A binder for this site on the phosphotransferase had to meet a chemically mixed surface, where exposed aromatic and aliphatic side chains lay among acidic residues, basic residues and glycine-rich loops. Covering nonpolar groups is generally favorable, but neighboring charges then lose access to water and may need new partners. All structures and mutational effects described here came from computation, and none was measured experimentally.

The target had the sequence: MPEQPRAPLPPQSVLDAFGLRGTPEPLTGGQGRSVRVGGAVLKPEEGTEGESEWAVSLFERLPRGAGFRVPRPLRSAEGAGVVDGWTAAEFMDGRPGPSGQWPGVVAAGRAFHAALREEPRPGFLARRTHPWAVADRVAWGEEEADIVAELAEPFARLLALRRPVEAAPQIVHGDLAGNVLFAPGQDPVIIDFSPYWRPALYAEAVVIGDGLLWYAPAPALTAGGGGDPRWRQMLVRALIFRLVALSGLVGPSRSAGKKEGARFRAAADAVECGA

The starting design, a helical minibinder of 73 residues, was: MTIEEAFARKAREIEEAYAKGDFELLEKLIEEASDYAEDVLEENEDEDPDELHDLHFLFMKKLMKFQSWAQKQ

Predicted starting complex, target first:
């Protein structure tokens, strides 16, 4: 059996480069390979070449006191935001929502996206090929995908609901639900940034869509959208995004499971009836 | 064992299978974890419902990441 772990602890040289002292401790419930060292969290680099350094630079520039917080990134003494495939940022306290606080997640997302409104589109987005990037393009009609049998019927139904919509894109966090930390008396913290180039309203619909799919009880559709007439079309796209991602992750030779198909059918019912 | 500890154990077992390159076990553990997550809400209706539902939701989202590991072999 191979001895090489796929996501090991950061080497001592990485700790030294970031000026960190202490014993690395894996974080339970994190993104799988996050490691805490004192007041910092280290993460192995994931995603497309250039994405991590771009995110470090962006987070350094984000405003303070704008209704949200982000973990402050660290740089090595030589100014590197990525050291031997690792990034480091401030550890932030808080409880991940939603805890029935869907409007709180939505509000944090709106504040975050307002701060990102003027950011230019980064080049690495065009190079991404992972299943979530494919799913995003399929949701917006830019690509087609084969769908596993258990999800084919709800997929066809969601496609039948999709209509053209006009909305200006920007950098957004495509995975906010579960990645907003709340603490009494403090602005919420946005973590685990998953960037996309899409309307802010779509990112908000992904939050509500995740709740429709995986939270009990499901949020009210009106927990997001703010009355925008494009809201239903953003929810349809959010559900297509999650459906296509799951299908791509399991692949043609594996079952998504009958429970996932039922979740997507129930979410489609909610969106269709609430429109 | 608490529900939080049970979710953490299942995540660790999946992570260990991935680290070892045991993709048959990885896929089996992902499926078993999905079944557990579905059952846990029904079996624990008397627990603190907000904490349970948050734990369940967060774990369901993590399963998507684990599915990506099964594909990458």
């Amino acid at each position: 059996m191979p001895e090489q772990p796929r996501a090991p602890l950061p080497p001592q040289s990485v700790l030294d480069a970031f000026g960190l002292r202490g014993t690395p401790e894996p974080l339970t419930g994190g993104q799988g390979r996050s490691v805490r060292v004192g007041g910092a969290v280290l993460k192995p680099e994931e995603g497309t070449e250039g994405e991590s350094e771009w995110a470090v630079s962006l987070f350094e520039r984000l405003p303070r006191g704008a209704g949200f917080r982000v973990p402050r990134p660290l740089r090595s003494a030589e100014g590197a935001g990525v050291v031997d495939g690792w990034t480091a940022a401030e550890f932030m306290d808080g409880r991940p929502g939603p805890s029935g606080q869907w409007p709180g997640v939505v509000a944090a997302g709106r504040a975050f996206h307002a701060a990102l409104r003027e950011e230019p589109r980064p080049g690495f987005l065009a190079r991404r090929t992972h299943p979530w990037a494919v799913a995003d393009r399929v949701a917006w009609g830019e690509e087609e995908a084969d769908i596993v049998a258990e999800l084919a019927e709800p997929f066809a139904r969601l496609l039948a609901l999709r209509r053209p919509v006009e909305a200006a894109p920007q950098i957004v966090h495509g995975d906010l639900a579960g990645n907003v930390l709340f603490a009494p008396g403090q602005d919420p913290v946005i973590i685990d940034f998953s960037p996309y180039w899409r309307p802010a309203l779509y990112a908000e619909a992904v939050v509500i869509g995740d709740g429709l799919l995986w939270y009990a009880p499901a949020p009210a559709l009106t927990a997001g959208g703010g009355g925008d007439p494009r809201w239903r079309q953003m929810l349809v796209r959010a559900l297509i995004f999650r459906l296509v991602a799951l299908s791509g992750l399991v692949g043609p030779s594996r079952s998504a499971g009958k429970k996932e198909g039922a979740r997507f059918r129930a979410a489609a019912d909610a969106v269709e009836c609430g429109a | 064992m608490t529900i939080e500890e049970a979710f953490a154990r299942k995540a660790r077992e999946i992570e260990e299978a991935y680290a070892k390159g045991d993709f048959e076990l990885l896929e089996k553990l992902i499926e078993e974890a999905s079944d557990y997550a579905e059952d846990v809400l029904e079996e624990n209706e008397d627990e603190d419902p907000d904490e349970l539902h948050d734990l369940h939701f967060l774990f369901m989202k993590k399963l998507m990441k684990f599915q990506s590991w099964a594909q990458k072999q």

Its third helix supplied most of the modelled interface. Each design was made from, and compared with, the best sequence so far, termed the template.

The first design carried F57L+K61E. Binder F57 had rested among target P98, W102, A177, D210, W214 and Y215, while binder K61 had formed salt bridges with target D175 and D210. The pair was predicted to be severely damaging. No reliable binding pose emerged. Placing a carboxylate beside aspartates and removing a well-enclosed ring were both plausible causes, and could not be separated.

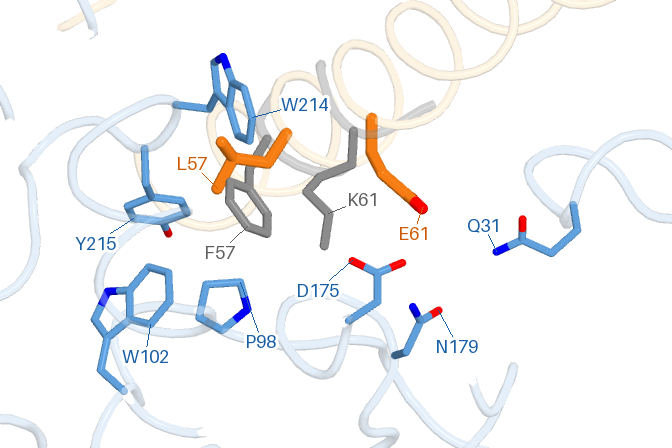
F57L+K61E is overlaid on the template's pose near target W102, D175 and W214, with old side chains gray, new ones orange and target residues blue. Only one of the repeated predictions is pictured each time, with dashes for its possible hydrogen bonds; the text follows the consensus of the predictions, so the two can differ.

In E15D+A19E+F57R, the same phenylalanine was replaced along with two first-helix residues that had only grazed target G32, P5 and R6. This design was also predicted to be highly damaging. It could not be placed on the target with confidence, probably because a charged guanidinium group suited the largely nonpolar pocket poorly.

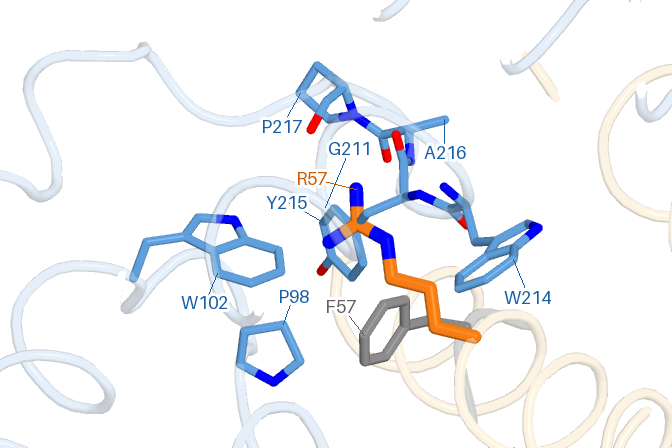
F57R is overlaid on the template's pose among target P98, W102, W214 and Y215.

H53Y+Q71L altered opposite ends of the third helix, where H53 had hydrogen-bonded to the backbone of target A216, and Q71 to that of target G248. The mutations were predicted to be damaging. The tyrosine lay against target Y215, A216 and P217 without a hydrogen bond, and the leucine made only glancing contact. Leucine's inability to bond to the target backbone may have contributed.

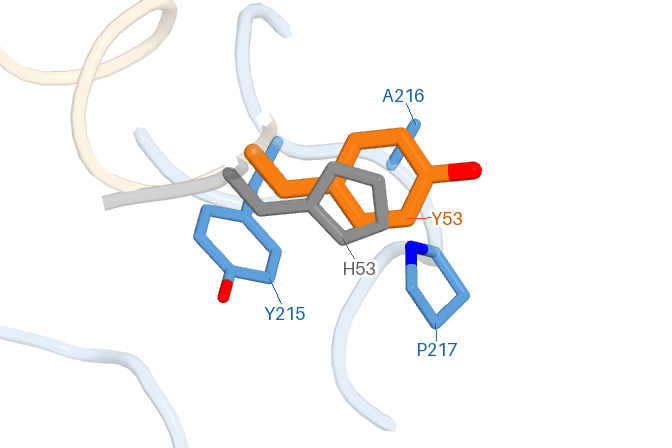
H53Y is shown beside target Y215, A216 and P217.

The next design was E38V+D54Y+F57M. Binder E38 had paired with target R263, binder D54 had bonded to target R95, S99 and Y215, and F57 had filled its aromatic pocket. The predicted effect was strongly damaging. Without a dependable pose the cause remained uncertain, although losing the aspartate's polar network together with the neighboring ring seemed a likely one.

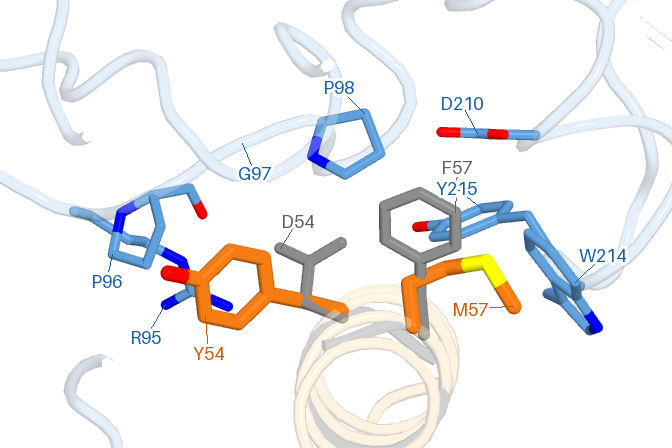
D54Y+F57M is overlaid on the template's pose near target R95, P98, W214 and Y215.

E15I+L58K+K62L replaced a leucine seated against target P96 and G178, and two residues at the fringe of the target loop containing G29, G30 and G32. It was predicted to be very damaging. Although binder I15 settled against target G32, the new K58 only skimmed target P96 and G97, and binder K65 switched from target E46 to D192. Exchanging a snug nonpolar contact for a charge at position 58 was the most evident explanation.

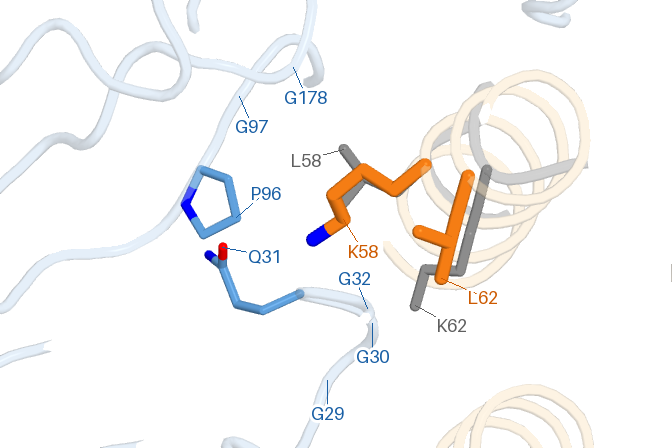
L58K+K62L is shown with target G29 to G32, P96, G97 and G178.

In E27Y+K65R+Q71S, the original residues had all made polar contacts: E27 with target R254, K65 with target E46, and Q71 with the backbone of target G248. The calculations predicted a damaging effect. The tyrosine found no steady partner, the arginine turned to target Q31 and D175, and the serine touched target L249 without a hydrogen bond. The redirected charge at 65 or the shorter reach at 71 may have been responsible.

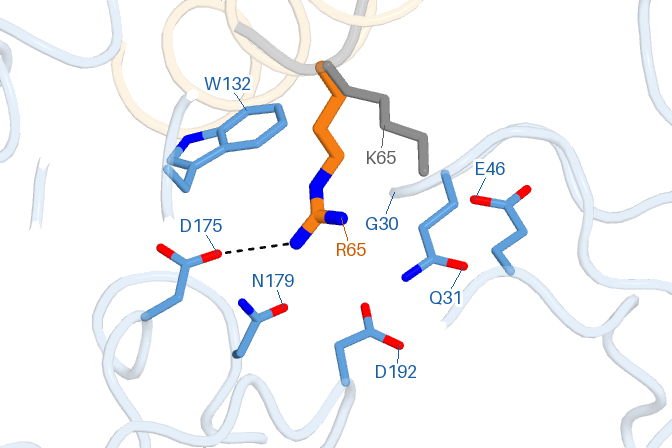
K65R is shown among target Q31, E46, D175 and D192.

H56N+K62H changed a histidine bonded to the backbone of target W214 and a lysine that had brushed target G29 and G30. Together they were predicted to be severely damaging. The asparagine lost steady contact, whereas the new histidine lay on target G30 and G32. Elsewhere, binder K61 withdrew from target W214, and binder M64 from target A245 and L246. This suggested looser central packing, but did not fully explain so large an effect.

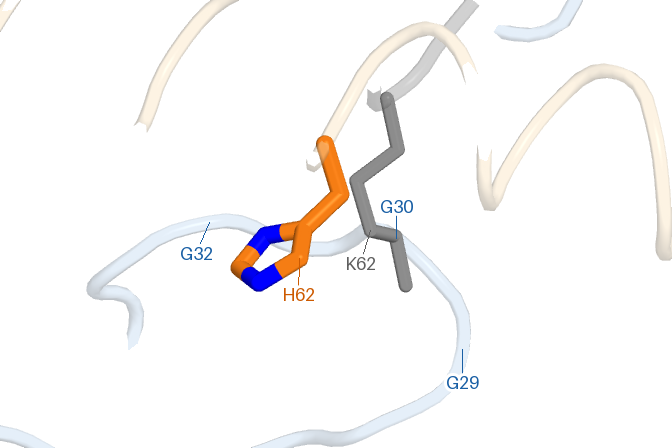
K62H is shown next to target G29, G30 and G32.

G21E+M60W+K61M combined a mutation in a loop outside the interface with two at residues that had leaned on target W214, K61 also pairing with target D175 and D210. The prediction was for a highly damaging change. The binder shifted, bringing its tryptophan onto target V250, while the new methionine touched target W214 but could form no salt bridge. As with K61E, removing the positive charge was a likely cost, possibly compounded by the tryptophan's bulk.

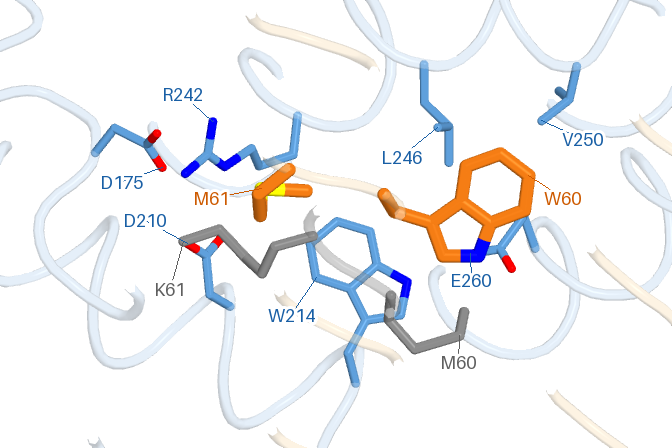
M60W+K61M is shown with target D175, D210, W214 and V250.

In E38D+Q67M, the glutamate had paired with target R263, and the glutamine had lain on target L249 and V250 while hydrogen-bonding to target R254. This design was predicted to be advantageous and became the template. Binder D38 formed a salt bridge with target K259, and binder M67 nestled against target L246 and L249. Methionine plausibly matched these leucines better than an amide had, while aspartate preserved the negative charge, but neither mutation was tested alone.

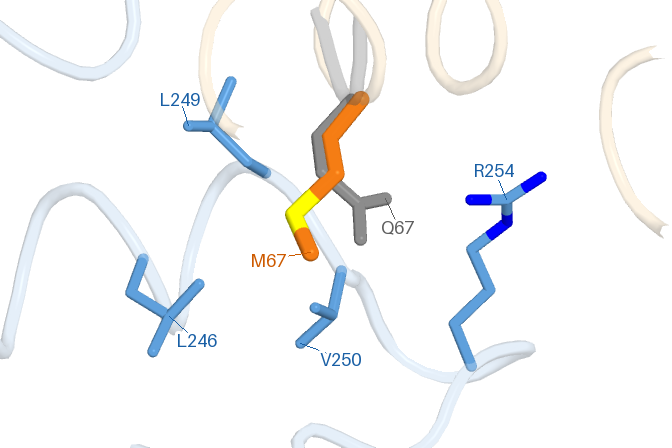
Q67M is shown against target L246, L249, V250 and R254.

I30D+D35G+M64L altered two second-helix residues with little or no target contact, and a methionine resting on target A245, L246 and L249. The combination was predicted to be damaging. Binder D30 gained a salt bridge with target R254, but L64 did not reach target A245, and binder M67 lost target L246. The branched leucine may have fitted less well, and glycine may have weakened the helix.

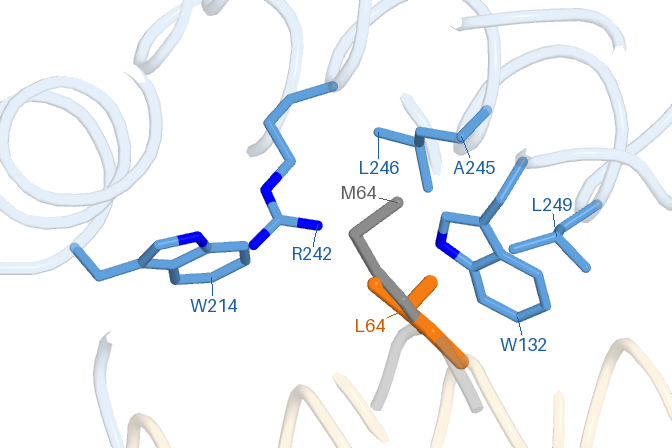
M64L is shown among target W214, A245, L246 and L249.

E15A+Y18L+A19S was confined to the first helix, where Y18 had rested on target P5, and E15 and A19 had lightly touched target G32 and P5, respectively. Its predicted effect was strongly damaging. Positions 15 and 18 lost steady contact, and the serine merely grazed target R6. These peripheral changes did not readily account for the size of the penalty.

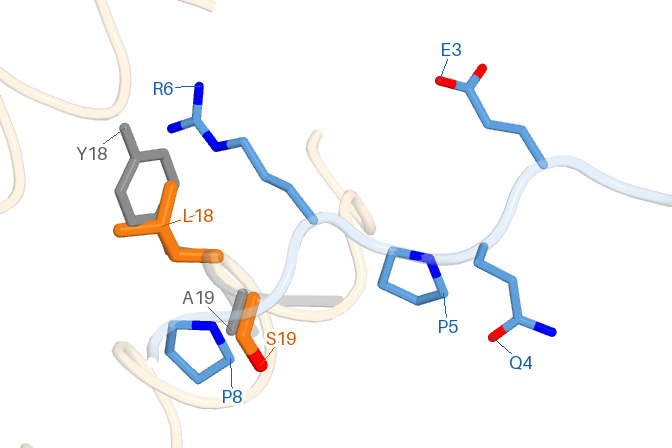
Y18L+A19S is shown beside target Q4, P5 and R6.

In H53L+K62Q+S68A, the histidine had contacted target Y215 and A216, the lysine had skirted target G29 and G30, and the serine had met target W132. The design was predicted to be damaging. Leucine and alanine kept the packing partners, though the hydrogen bond to target A216 disappeared, and glutamine bonded to the backbone of target G30. Binder K65 also lost its salt bridge with target E46, which may have contributed.

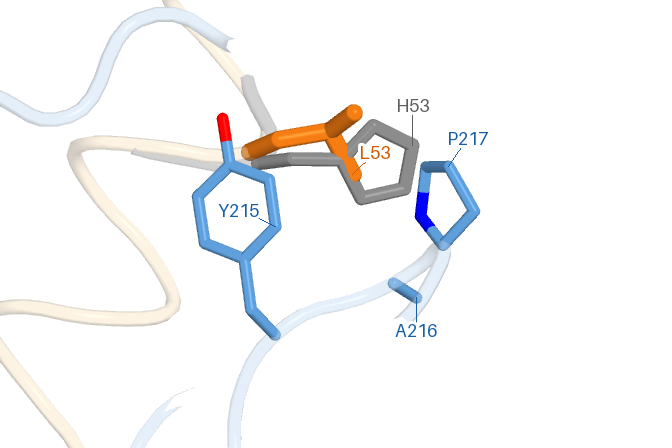
H53L is shown with target Y215, A216 and P217.

E27A+K72M replaced a glutamate lying against target R254 and a lysine with no lasting contact. These mutations were predicted to be tolerated, with essentially no change, and the template was retained. Neither new residue engaged the target steadily, suggesting that both original side chains were dispensable.

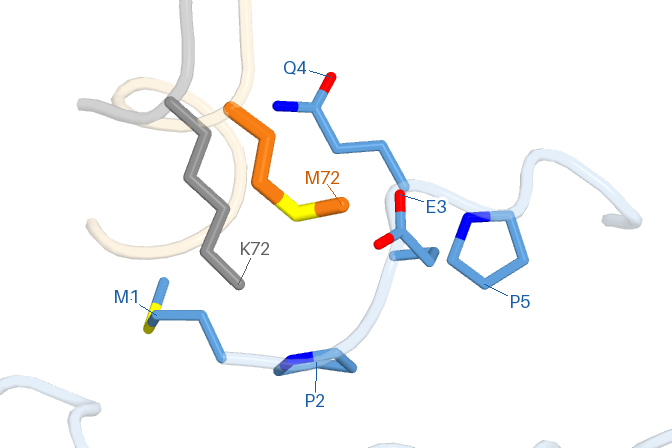
K72M is shown with target residues M1 to P5.

E15L+H53R+S68Y revisited the glutamate near target G32, the histidine on target Y215 and A216, and the serine on target W132. The set was predicted to be advantageous, and all three mutations entered the template. Binder L15 packed against target G32, and binder R53 bonded to the backbone of target W214. Binder Y68 spread across target H130, P131, W132 and L249. This broader aromatic contact was an attractive explanation, although its contribution was not isolated. The gain came despite binder K61 losing its salt bridge with target D210.

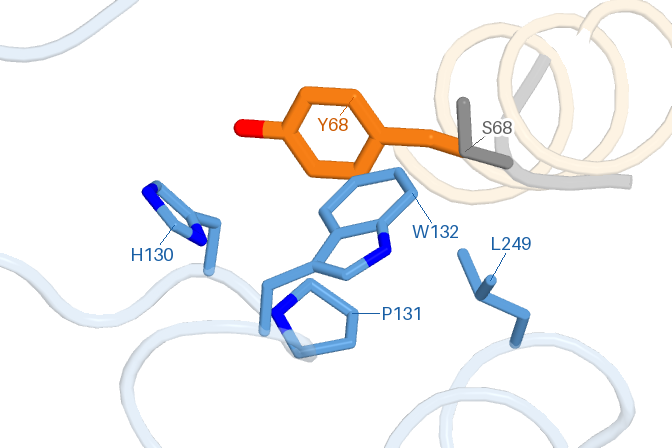
S68Y is shown against target H130, P131, W132 and L249.

K20A+R53Y changed a lysine outside the interface and the arginine that had contacted target W214 and Y215. The pair was predicted to be tolerated but neutral, and was not carried forward. The tyrosine lay on target Y215 and A216 without a backbone hydrogen bond, implying that position 53 did not require one in this setting.

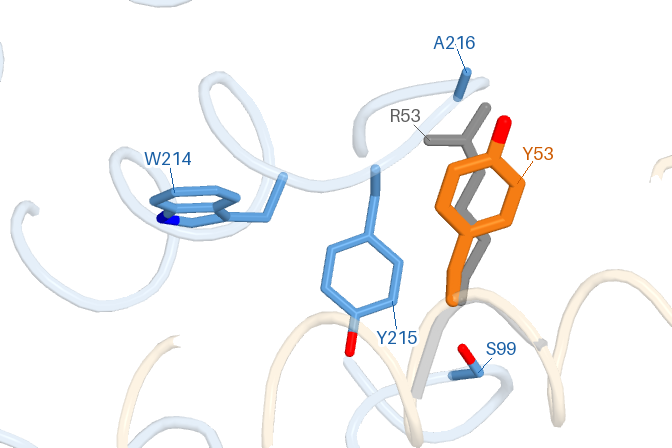
R53Y is shown near target S99, W214, Y215 and A216.

The best design overall therefore carried E15L+E38D+H53R+Q67M+S68Y. Its interface was modelled with confidence and was predicted to be far better than that of the starting design.

Its sequence was: MTIEEAFARKAREILEAYAKGDFELLEKLIEEASDYADDVLEENEDEDPDELRDLHFLFMKKLMKFMYWAQKQ

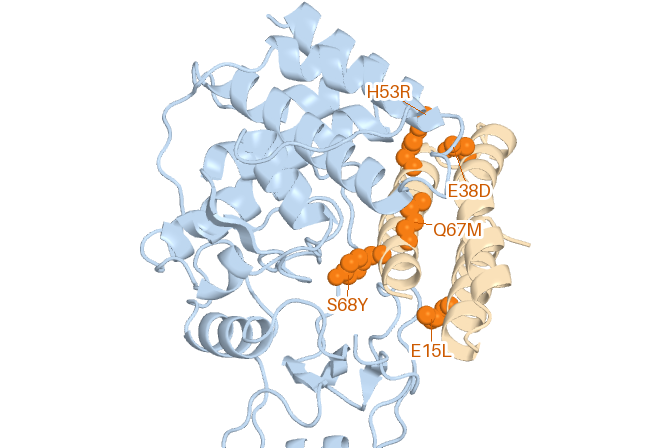
The whole final complex is shown with the target pale blue, the binder pale orange and the side chains that differ from the start as orange spheres.

Taken together, the predictions favored a third helix presenting an aromatic ring at 57 to target P98, W214 and Y215, a nonpolar side chain at 58 to target P96, and lysines at 61 and 65 to target D175 and E46. They also favored flexible methionines at 60, 64 and 67 over target W214 and L249, and a large aromatic residue at 68 beside target W132. Polar anchors flanked this core, with binder D54 at target S99, binder Q71 at the backbone of target G248, and an acid at 38 near target K259 and R263. Binder positions 20, 27 and 72 appeared permissive, and 53 accepted arginine or tyrosine in the final template. The predictions argued against replacing the ring at 57, charging position 58, removing the positive charge at 61, or trimming binder Y18 or H56. Because every design combined mutations, these preferences for individual positions remained inferences.